A binder for this site on the Streptomyces flavin reductase like domain-containing protein had to satisfy a mixed surface, where long, positively charged arginines lay among nonpolar side chains and exposed stretches of backbone. The starting design was a helical minibinder of 64 residues, and each variant was made from the best design so far, called the parent. All structures and outcomes here were computed, not measured.

Target sequence: MNPPTDPPTDPLGDPPAGQVDPAAFRHVLGHVPTSVCVVTTTTARGPVGVTVGSFTSVSLDPPLVVFYGGLRSASARAIVDAGRFRVNVLAEDQHEVCAAFAGRAADRFGTGTWDLAAPAGPRLDGALAWLECDVEDSYPAGDHLAVVGRVRHPEAADGRRGPLVFQRGRLSRLDPATARHTPTHPFDWWGI

Starting binder sequence: MSKEEFFDILDELKSPEEAEEIALQAILEAYDNGSEEAERLSRIAYDYYYELNKDSDVDVSLFI

Computed backbone of the complex, before any changes:
Amino acid sequence: MNPPTDPPTDPLGDPPAGQVDPAAFRHVLGHVPTSVCVVTTTTARGPVGVTVGSFTSVSLDPPLVVFYGGLRSASARAIVDAGRFRVNVLAEDQHEVCAAFAGRAADRFGTGTWDLAAPAGPRLDGALAWLECDVEDSYPAGDHLAVVGRVRHPEAADGRRGPLVFQRGRLSRLDPATARHTPTHPFDWWGI
Amino acid sequence: MSKEEFFDILDELKSPEEAEEIALQAILEAYDNGSEEAERLSRIAYDYYYELNKDSDVDVSLFI
Repeated sequence: MNPPTDPPTDPLGDPPAGQVDPAAFRHVLGHVPTSVCVVTTTTARGPVGVTVGSFTSVSLDPPLVVFYGGLRSASARAIVDAGRFRVNVLAEDQHEVCAAFAGRAADRFGTGTWDLAAPAGPRLDGALAWLECDVEDSYPAGDHLAVVGRVRHPEAADGRRGPLVFQRGRLSRLDPATARHTPTHPFDWWGI
Repeated sequence: MSKEEFFDILDELKSPEEAEEIALQAILEAYDNGSEEAERLSRIAYDYYYELNKDSDVDVSLFI
């Protein structure tokens, strides 16, 4: 007996029991724009890094951040085992670095310019910002591992470039006219 | 690259590594090109990249 096919378009009917369609879920979540970061550490076997779109703030006091890695991710596990990591926040012109750390390329650090000896993990030259972190906590959350970092040293670049953004399955950038405007008055935040 | 060219190339590939590179290349080209056709291909390529990697040690996030 073949399992029944879920109805594709019955918003008023009962949903399938205990299930959210993964494709529909990913489609809806794709509307949420994210930063793009490369999280790095140095292990006894060398530098490692991974592209994430899940980086966000958690707390001001203590200063905490979080990212999520897949439970099978060798890089996320290596970061937790190392106990320290650096977050490299990608600028809009670093999309090739994004791809290098999202794929299986053997020499990921051959893309971009890196200080491999930087504290907490390799530092990407030209990023928008960097955060040196200790691993504060990690725990499973479904099919991912939440990795909480305690920020030891935050740093921002001079900030003339906009961020690399990911949304709806594609890389994007902010509109240059609004992304580079520095408000000088509270109403400037509304484009006046 | 057109959508048809993308799938024609994938039909000829023998390894997930080669297929992943083609998918990532399509995403990069859409970012550089900016055309609506390239952007539609980027979304298709990302879904393909996700399916290639969801059970691997490459980190793909549902929340990217």

E17W replaced a glutamate in the binder's second helix that only grazed target Arg104. The substitution was predicted to be detrimental to binding. The variant could not be placed reliably on the target, so the cause was unclear, though losing a negative charge near an arginine may have mattered.

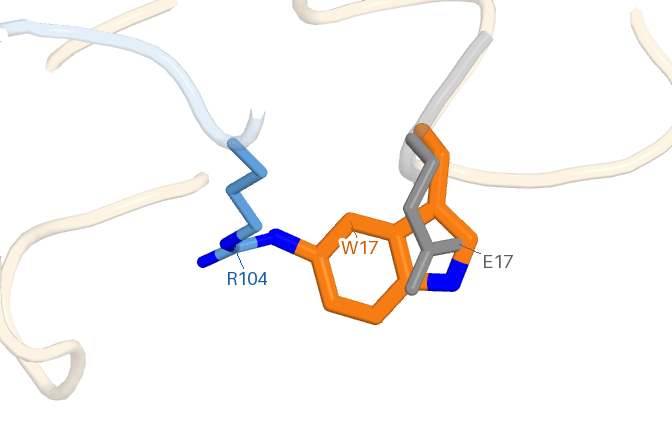
E17W beside target Arg104, with the old side chain gray, the new one orange and target residues blue. In every panel, a dashed line is a polar contact in that particular model; the text goes by what most predictions agree on, which may be fewer bonds.

E20D and Y31H were tried together in the second helix. Binder Glu20 lay against target Gly103 and Arg104, pairing with the arginine's charge and hydrogen bonding to its backbone. Binder Tyr31 sat among target His95, Leu164, Leu171, Ser172 and Arg173, with hydrogen bonds to Arg173 and the Glu92 backbone. This variant was predicted to underperform the parent. No dependable arrangement emerged; the smaller histidine may have failed to span the tyrosine's site, but its effect was not isolated.

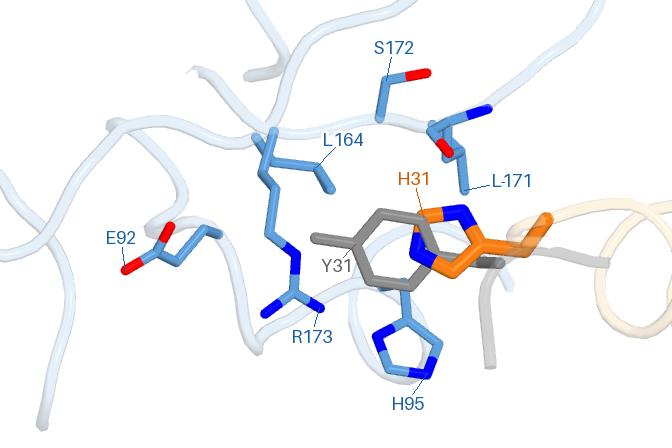
Y31H among target Glu92, His95, Leu164, Leu171, Ser172 and Arg173.

R43E reversed a charge in the third helix, where binder Arg43 touched target Arg168 and lay close to Arg170. The prediction was improved binding. Glu43 formed a salt bridge with target Arg170, and binder Glu51 gained one with target Arg26. Turning repulsion into attraction probably explained the gain, and this variant became the parent.

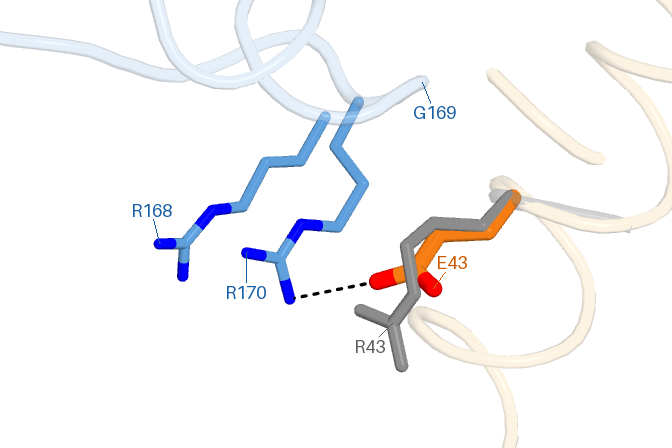
R43E near target Arg168, Gly169 and Arg170.

E43Q and Y46F changed both that new partner of target Arg170 and binder Tyr46, which rested on target Phe166 and Gly169 a helical turn away. The target was expected to find this variant a looser partner. Gln43 traded the salt bridge for a hydrogen bond to the target's Arg168 backbone, while Phe46 kept the ring's contacts. The lost charge was a plausible cause, though the pair alone could not establish it.

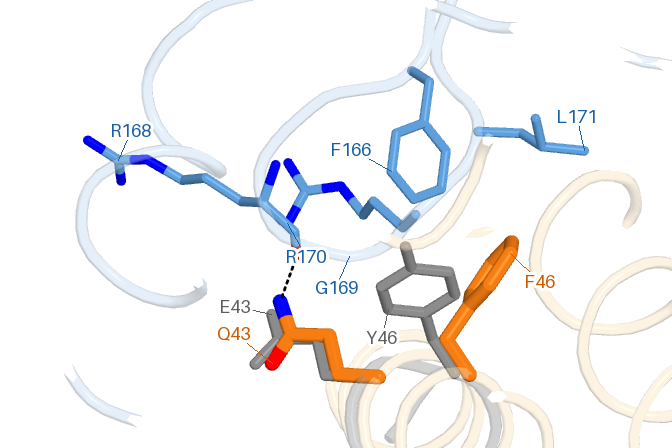
E43Q and Y46F with target Phe166, Arg168, Gly169, Arg170 and Leu171.

R40E reversed another third-helix charge, at a residue with no lasting contact with the target. Predicted affinity stayed about where it was, and the parent was kept. Glu40 found no partner either, suggesting that extra negative charge helped only when suitably placed. The bridge from binder Glu51 to target Arg26 disappeared at no evident cost.

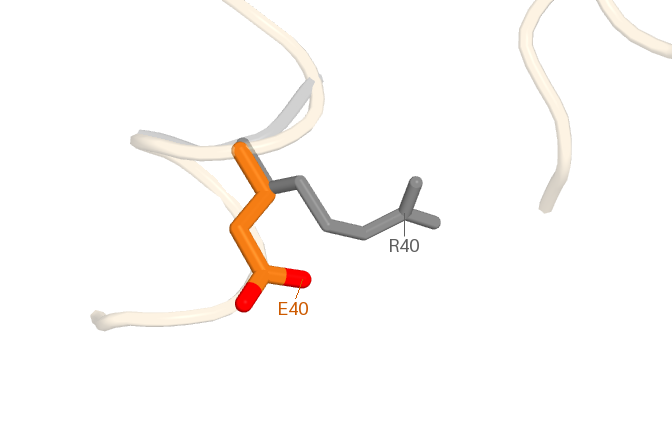
R40E, with no target residue close enough to be drawn.

Y46F, on its own, removed the hydroxyl from the binder ring lying against target Phe166 and Gly169. It was predicted to harm binding. Phe46 kept those neighbours and reached target Arg170, but binder Glu43 no longer nestled against that arginine, and binder Ser42 lost its hydrogen bond to the target's Gly169 backbone. The hydroxyl may have supported this polar neighbourhood indirectly.

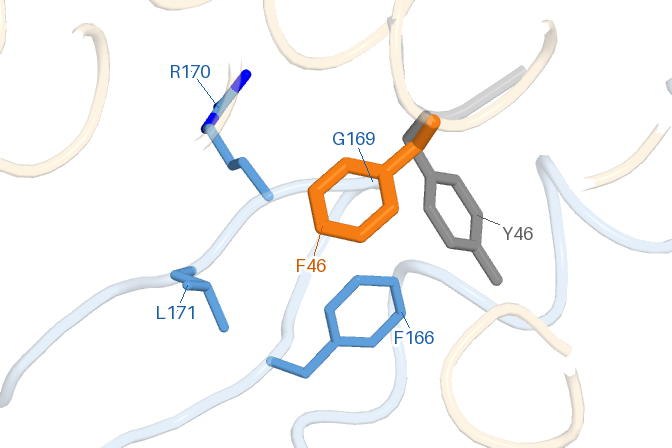
Y46F with target Phe166, Gly169, Arg170 and Leu171.

E43Q, on its own, put an amide in place of the binder carboxylate paired with target Arg170. The variant fell far behind the parent in predicted binding and had no reliable placement. Since glutamine is close to glutamate in size, charge was probably what counted. The contacts did not explain why the loss was milder alongside Y46F.

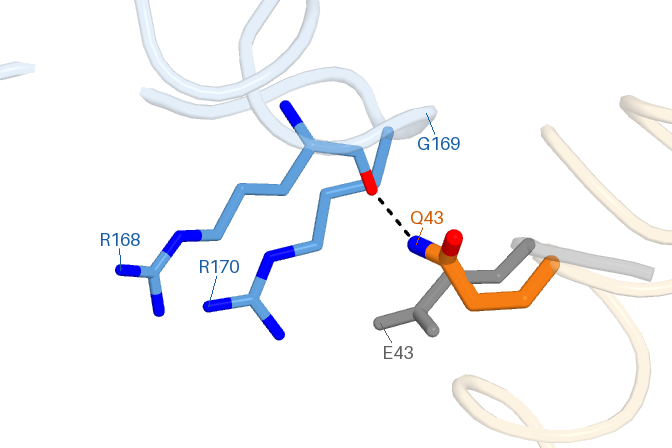
E43Q near target Arg168, Gly169 and Arg170.

L52E introduced an acid late in the third helix, where binder Leu52 just brushed target Arg104. The calculation indicated severely impaired binding. With no trustworthy complex to inspect, the reason remained open, but a nearby arginine was evidently not enough to make an acid useful.

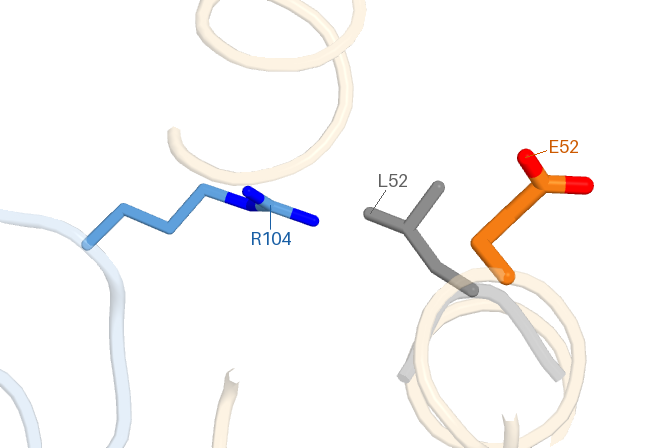
L52E beside target Arg104.

E43Y exchanged the binder glutamate bridged to target Arg170 for an aromatic residue. The result was expected to be a much looser partner for the target. Its bound position was uncertain, but the outcome fitted a need for negative charge here that neither bulk nor a hydroxyl could meet.

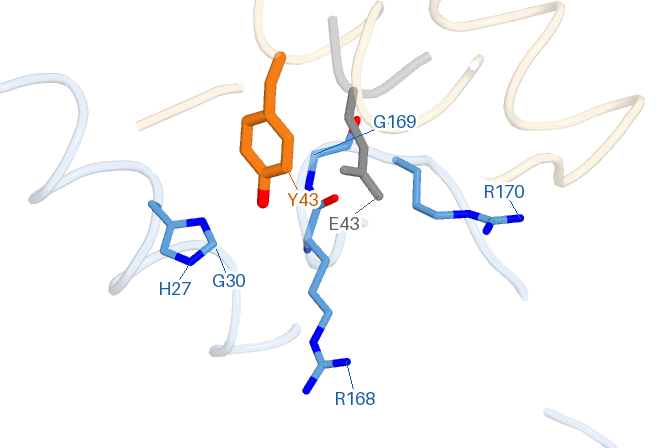
E43Y with target His27, Gly30, Arg168, Gly169 and Arg170.

E43Q and Y50M altered the same bridging glutamate together with binder Tyr50, a third-helix residue leaning on target Arg26. Computed affinity fell. Gln43 hydrogen bonded to the target's Arg168 backbone and Met50 still touched Arg26, but the salt bridges from binder positions 43, 47 and 51 were gone. Weaker charge pairing was the likely cause, with the share due to Y50M unresolved.

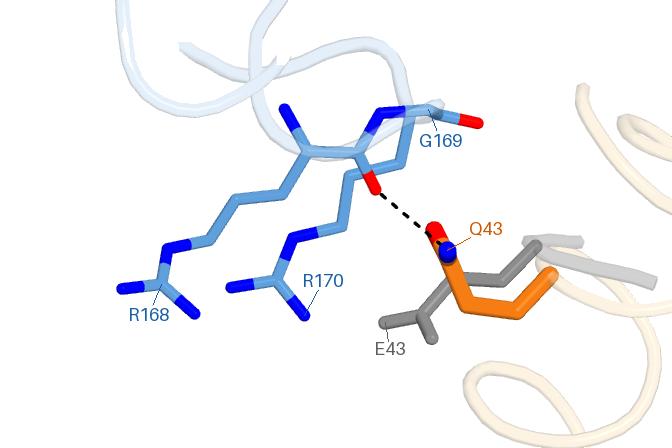
E43Q beside target Arg168, Gly169 and Arg170.

L24Y enlarged a second-helix leucine in light contact with target Ala99, Ala102 and Gly103. It was predicted to be highly detrimental to binding. No convincing complex formed, perhaps because the gap above these small target residues could not take a long, rigid side chain with a polar tip.

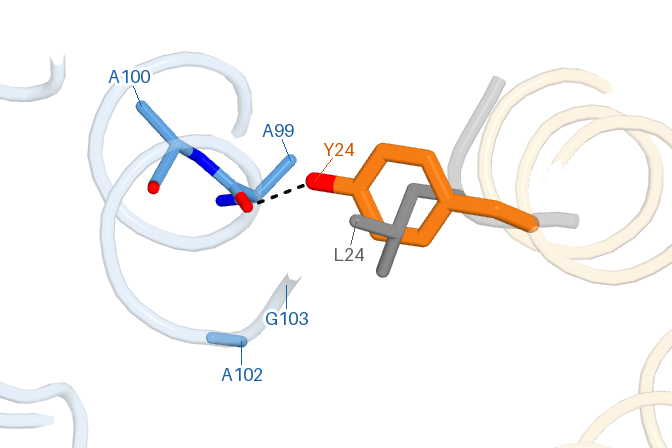
L24Y facing target Ala99, Ala100, Ala102 and Gly103.

L24F put a plain aromatic ring at the same lightly touching position. The variant underperformed the parent in the prediction. Phe24 settled against target Ala99 and Ala102, while binder Tyr49 lost its packing against the latter. Both rings may have crowded this spot, with tyrosine's hydroxyl adding to the cost.

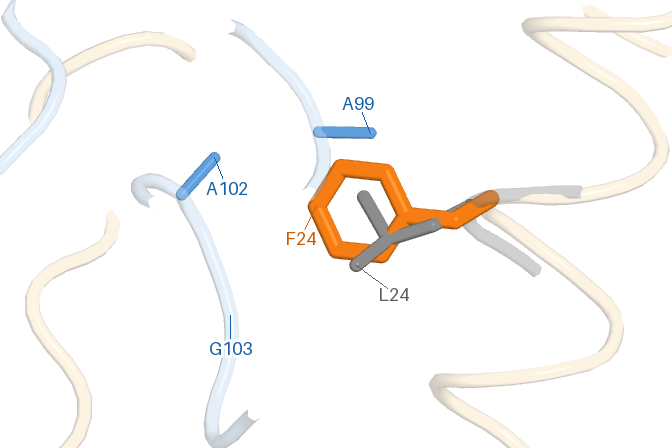
L24F facing target Ala99, Ala102 and Gly103.

I64L reshaped the end of the binder's tail, which skimmed target Arg26, Leu29 and His144. Modelled binding was essentially unaltered, and Ile64 was retained. Leu64 rested on target His144, suggesting that either nonpolar shape served at this edge.

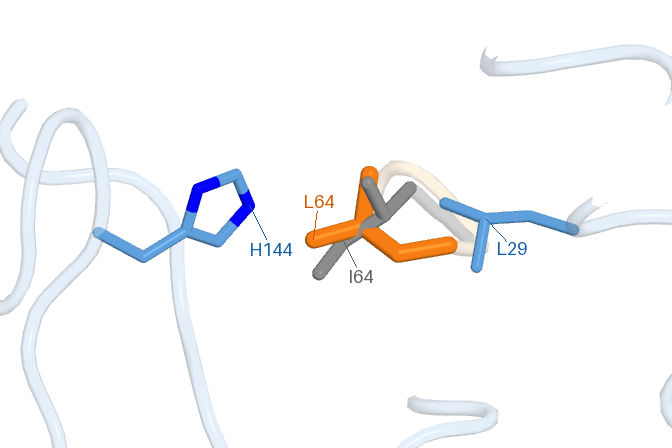
I64L near target Leu29 and His144.

E20D and Y46S shortened the binder acid paired with target Arg104 and removed the binder ring lying on target Phe166 and Gly169. The target was predicted to find this variant a tighter partner, and it became the parent. Asp20 kept the salt bridge, and Ser46 hydrogen bonded to the target's Gly169 backbone. In the tail, binder Asp57, Ser61 and Phe63 gained hydrogen bonds to target Ala74, Tyr68 and Arg26, respectively. A small hydroxyl-bearing residue may have suited the exposed glycine backbone, but neither substitution was tested alone.

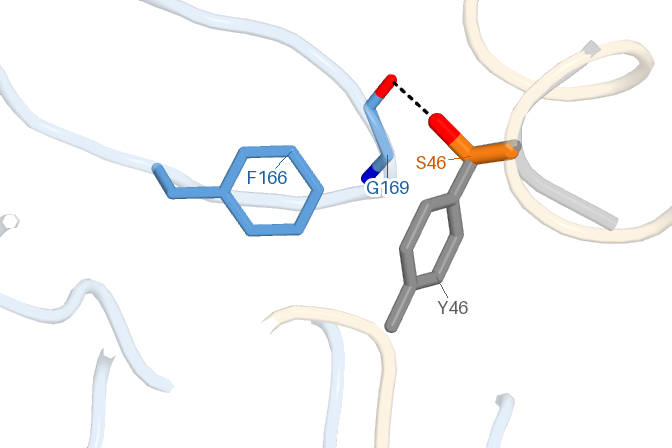
Y46S beside target Phe166 and Gly169.

Y49M replaced a third-helix tyrosine that hydrogen bonded to the backbone of target Ala102. Predicted affinity rose, and the substitution was carried forward. Met49 only brushed target Ala102 and Gly103, but binder Pro16 now touched target Arg104 and binder Glu17 formed a salt bridge with it. Binder Asp20 gave up its own bridge and met target Gly103. The flexible methionine may have let the second helix settle better against this target loop.

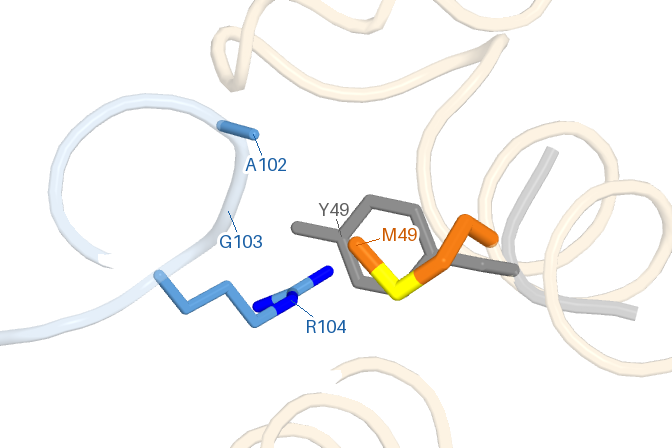
Y49M with target Ala102, Gly103 and Arg104.

V58E and F63M both lay in the tail. Binder Val58 sat against target Gly103 and Arg104, while binder Phe63 touched target Ala102 and Phe166 and hydrogen bonded through its backbone to Arg26. The prediction was greatly impaired binding. Glu58 kept only Arg104 and Met63 only Phe166, and new hydrogen bonds from binder Asp59 did not compensate. Poorer nonpolar packing was a likely cause, though either substitution could have been responsible.

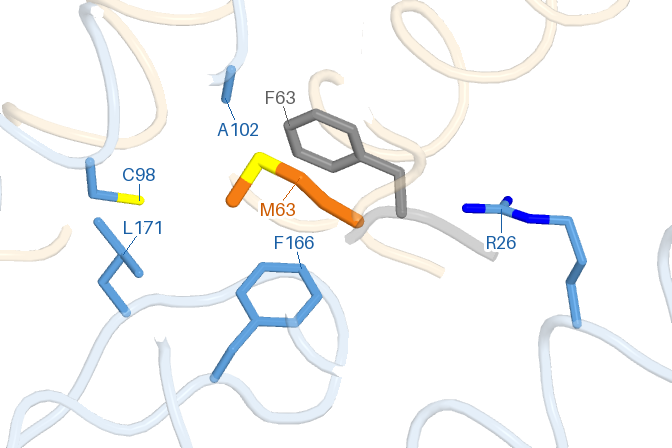
F63M among target Arg26, Cys98, Ala102, Phe166 and Leu171.

D32E lengthened a second-helix acid that hydrogen bonded to target His95. It was predicted to be neutral for binding and was not kept. Glu32 preserved the bond and lay against the histidine, but also sat near the like charge of target Glu96, so the effects may have cancelled.

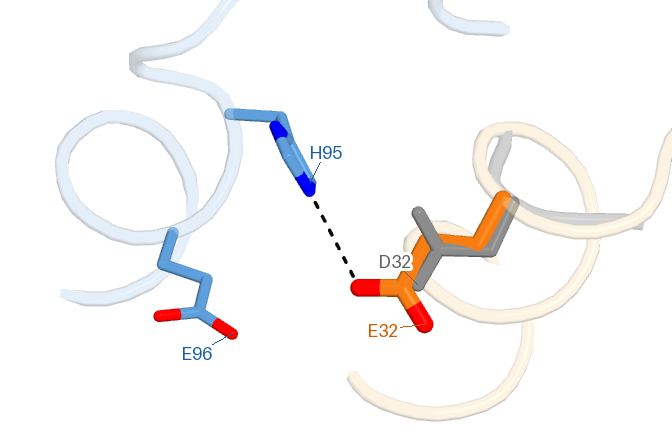
D32E beside target His95 and Glu96.

The best design overall carried E20D, R43E, Y46S and Y49M. It was predicted to bind far better than the starting design, and its interface was modelled with confidence.

Final binder sequence: MSKEEFFDILDELKSPEEADEIALQAILEAYDNGSEEAERLSEIASDYMYELNKDSDVDVSLFI

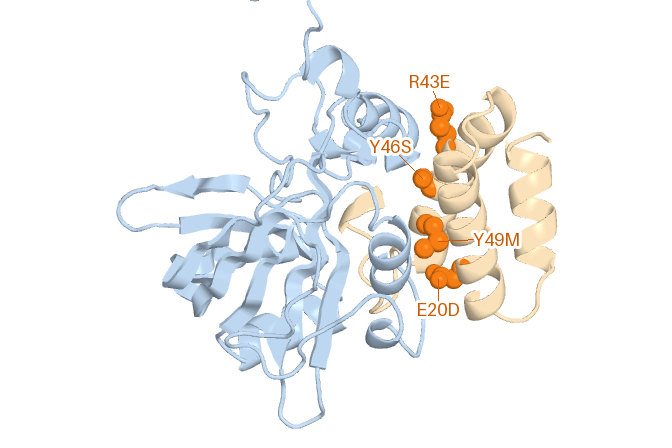
The whole final complex, with the target pale blue, the binder pale orange and the side chains changed by E20D, R43E, Y46S and Y49M as orange spheres.

The predictions favored a binder with acids placed to meet the target's arginines: Glu39 and, most clearly, Glu43 for target Arg170, Asp47 for target Arg26, and acids at positions 17 and 20 near target Arg104. Binder Tyr31, with Ile27 and Leu28, covered the patch around target His95 and Leu171. The preferred design also had leucine at 24, flexible methionine at 49 and, together with Asp20, a small hydrogen-bonding serine at 46. Its tail supplied nonpolar packing through Val58 and Phe63, and hydrogen bonds to the target backbone through Asp57, Asp59 and Ser61.

The predictions disfavored a positive or neutral residue at binder position 43, aromatic rings at 24, tryptophan at 17, phenylalanine at 46 and glutamate at 52, as well as the paired changes that removed Tyr31 or the tail's Val58 and Phe63. Overall, they favored negative charge where it could pair directly with an arginine, and modestly sized side chains where the binder faced the target's alanines and glycines.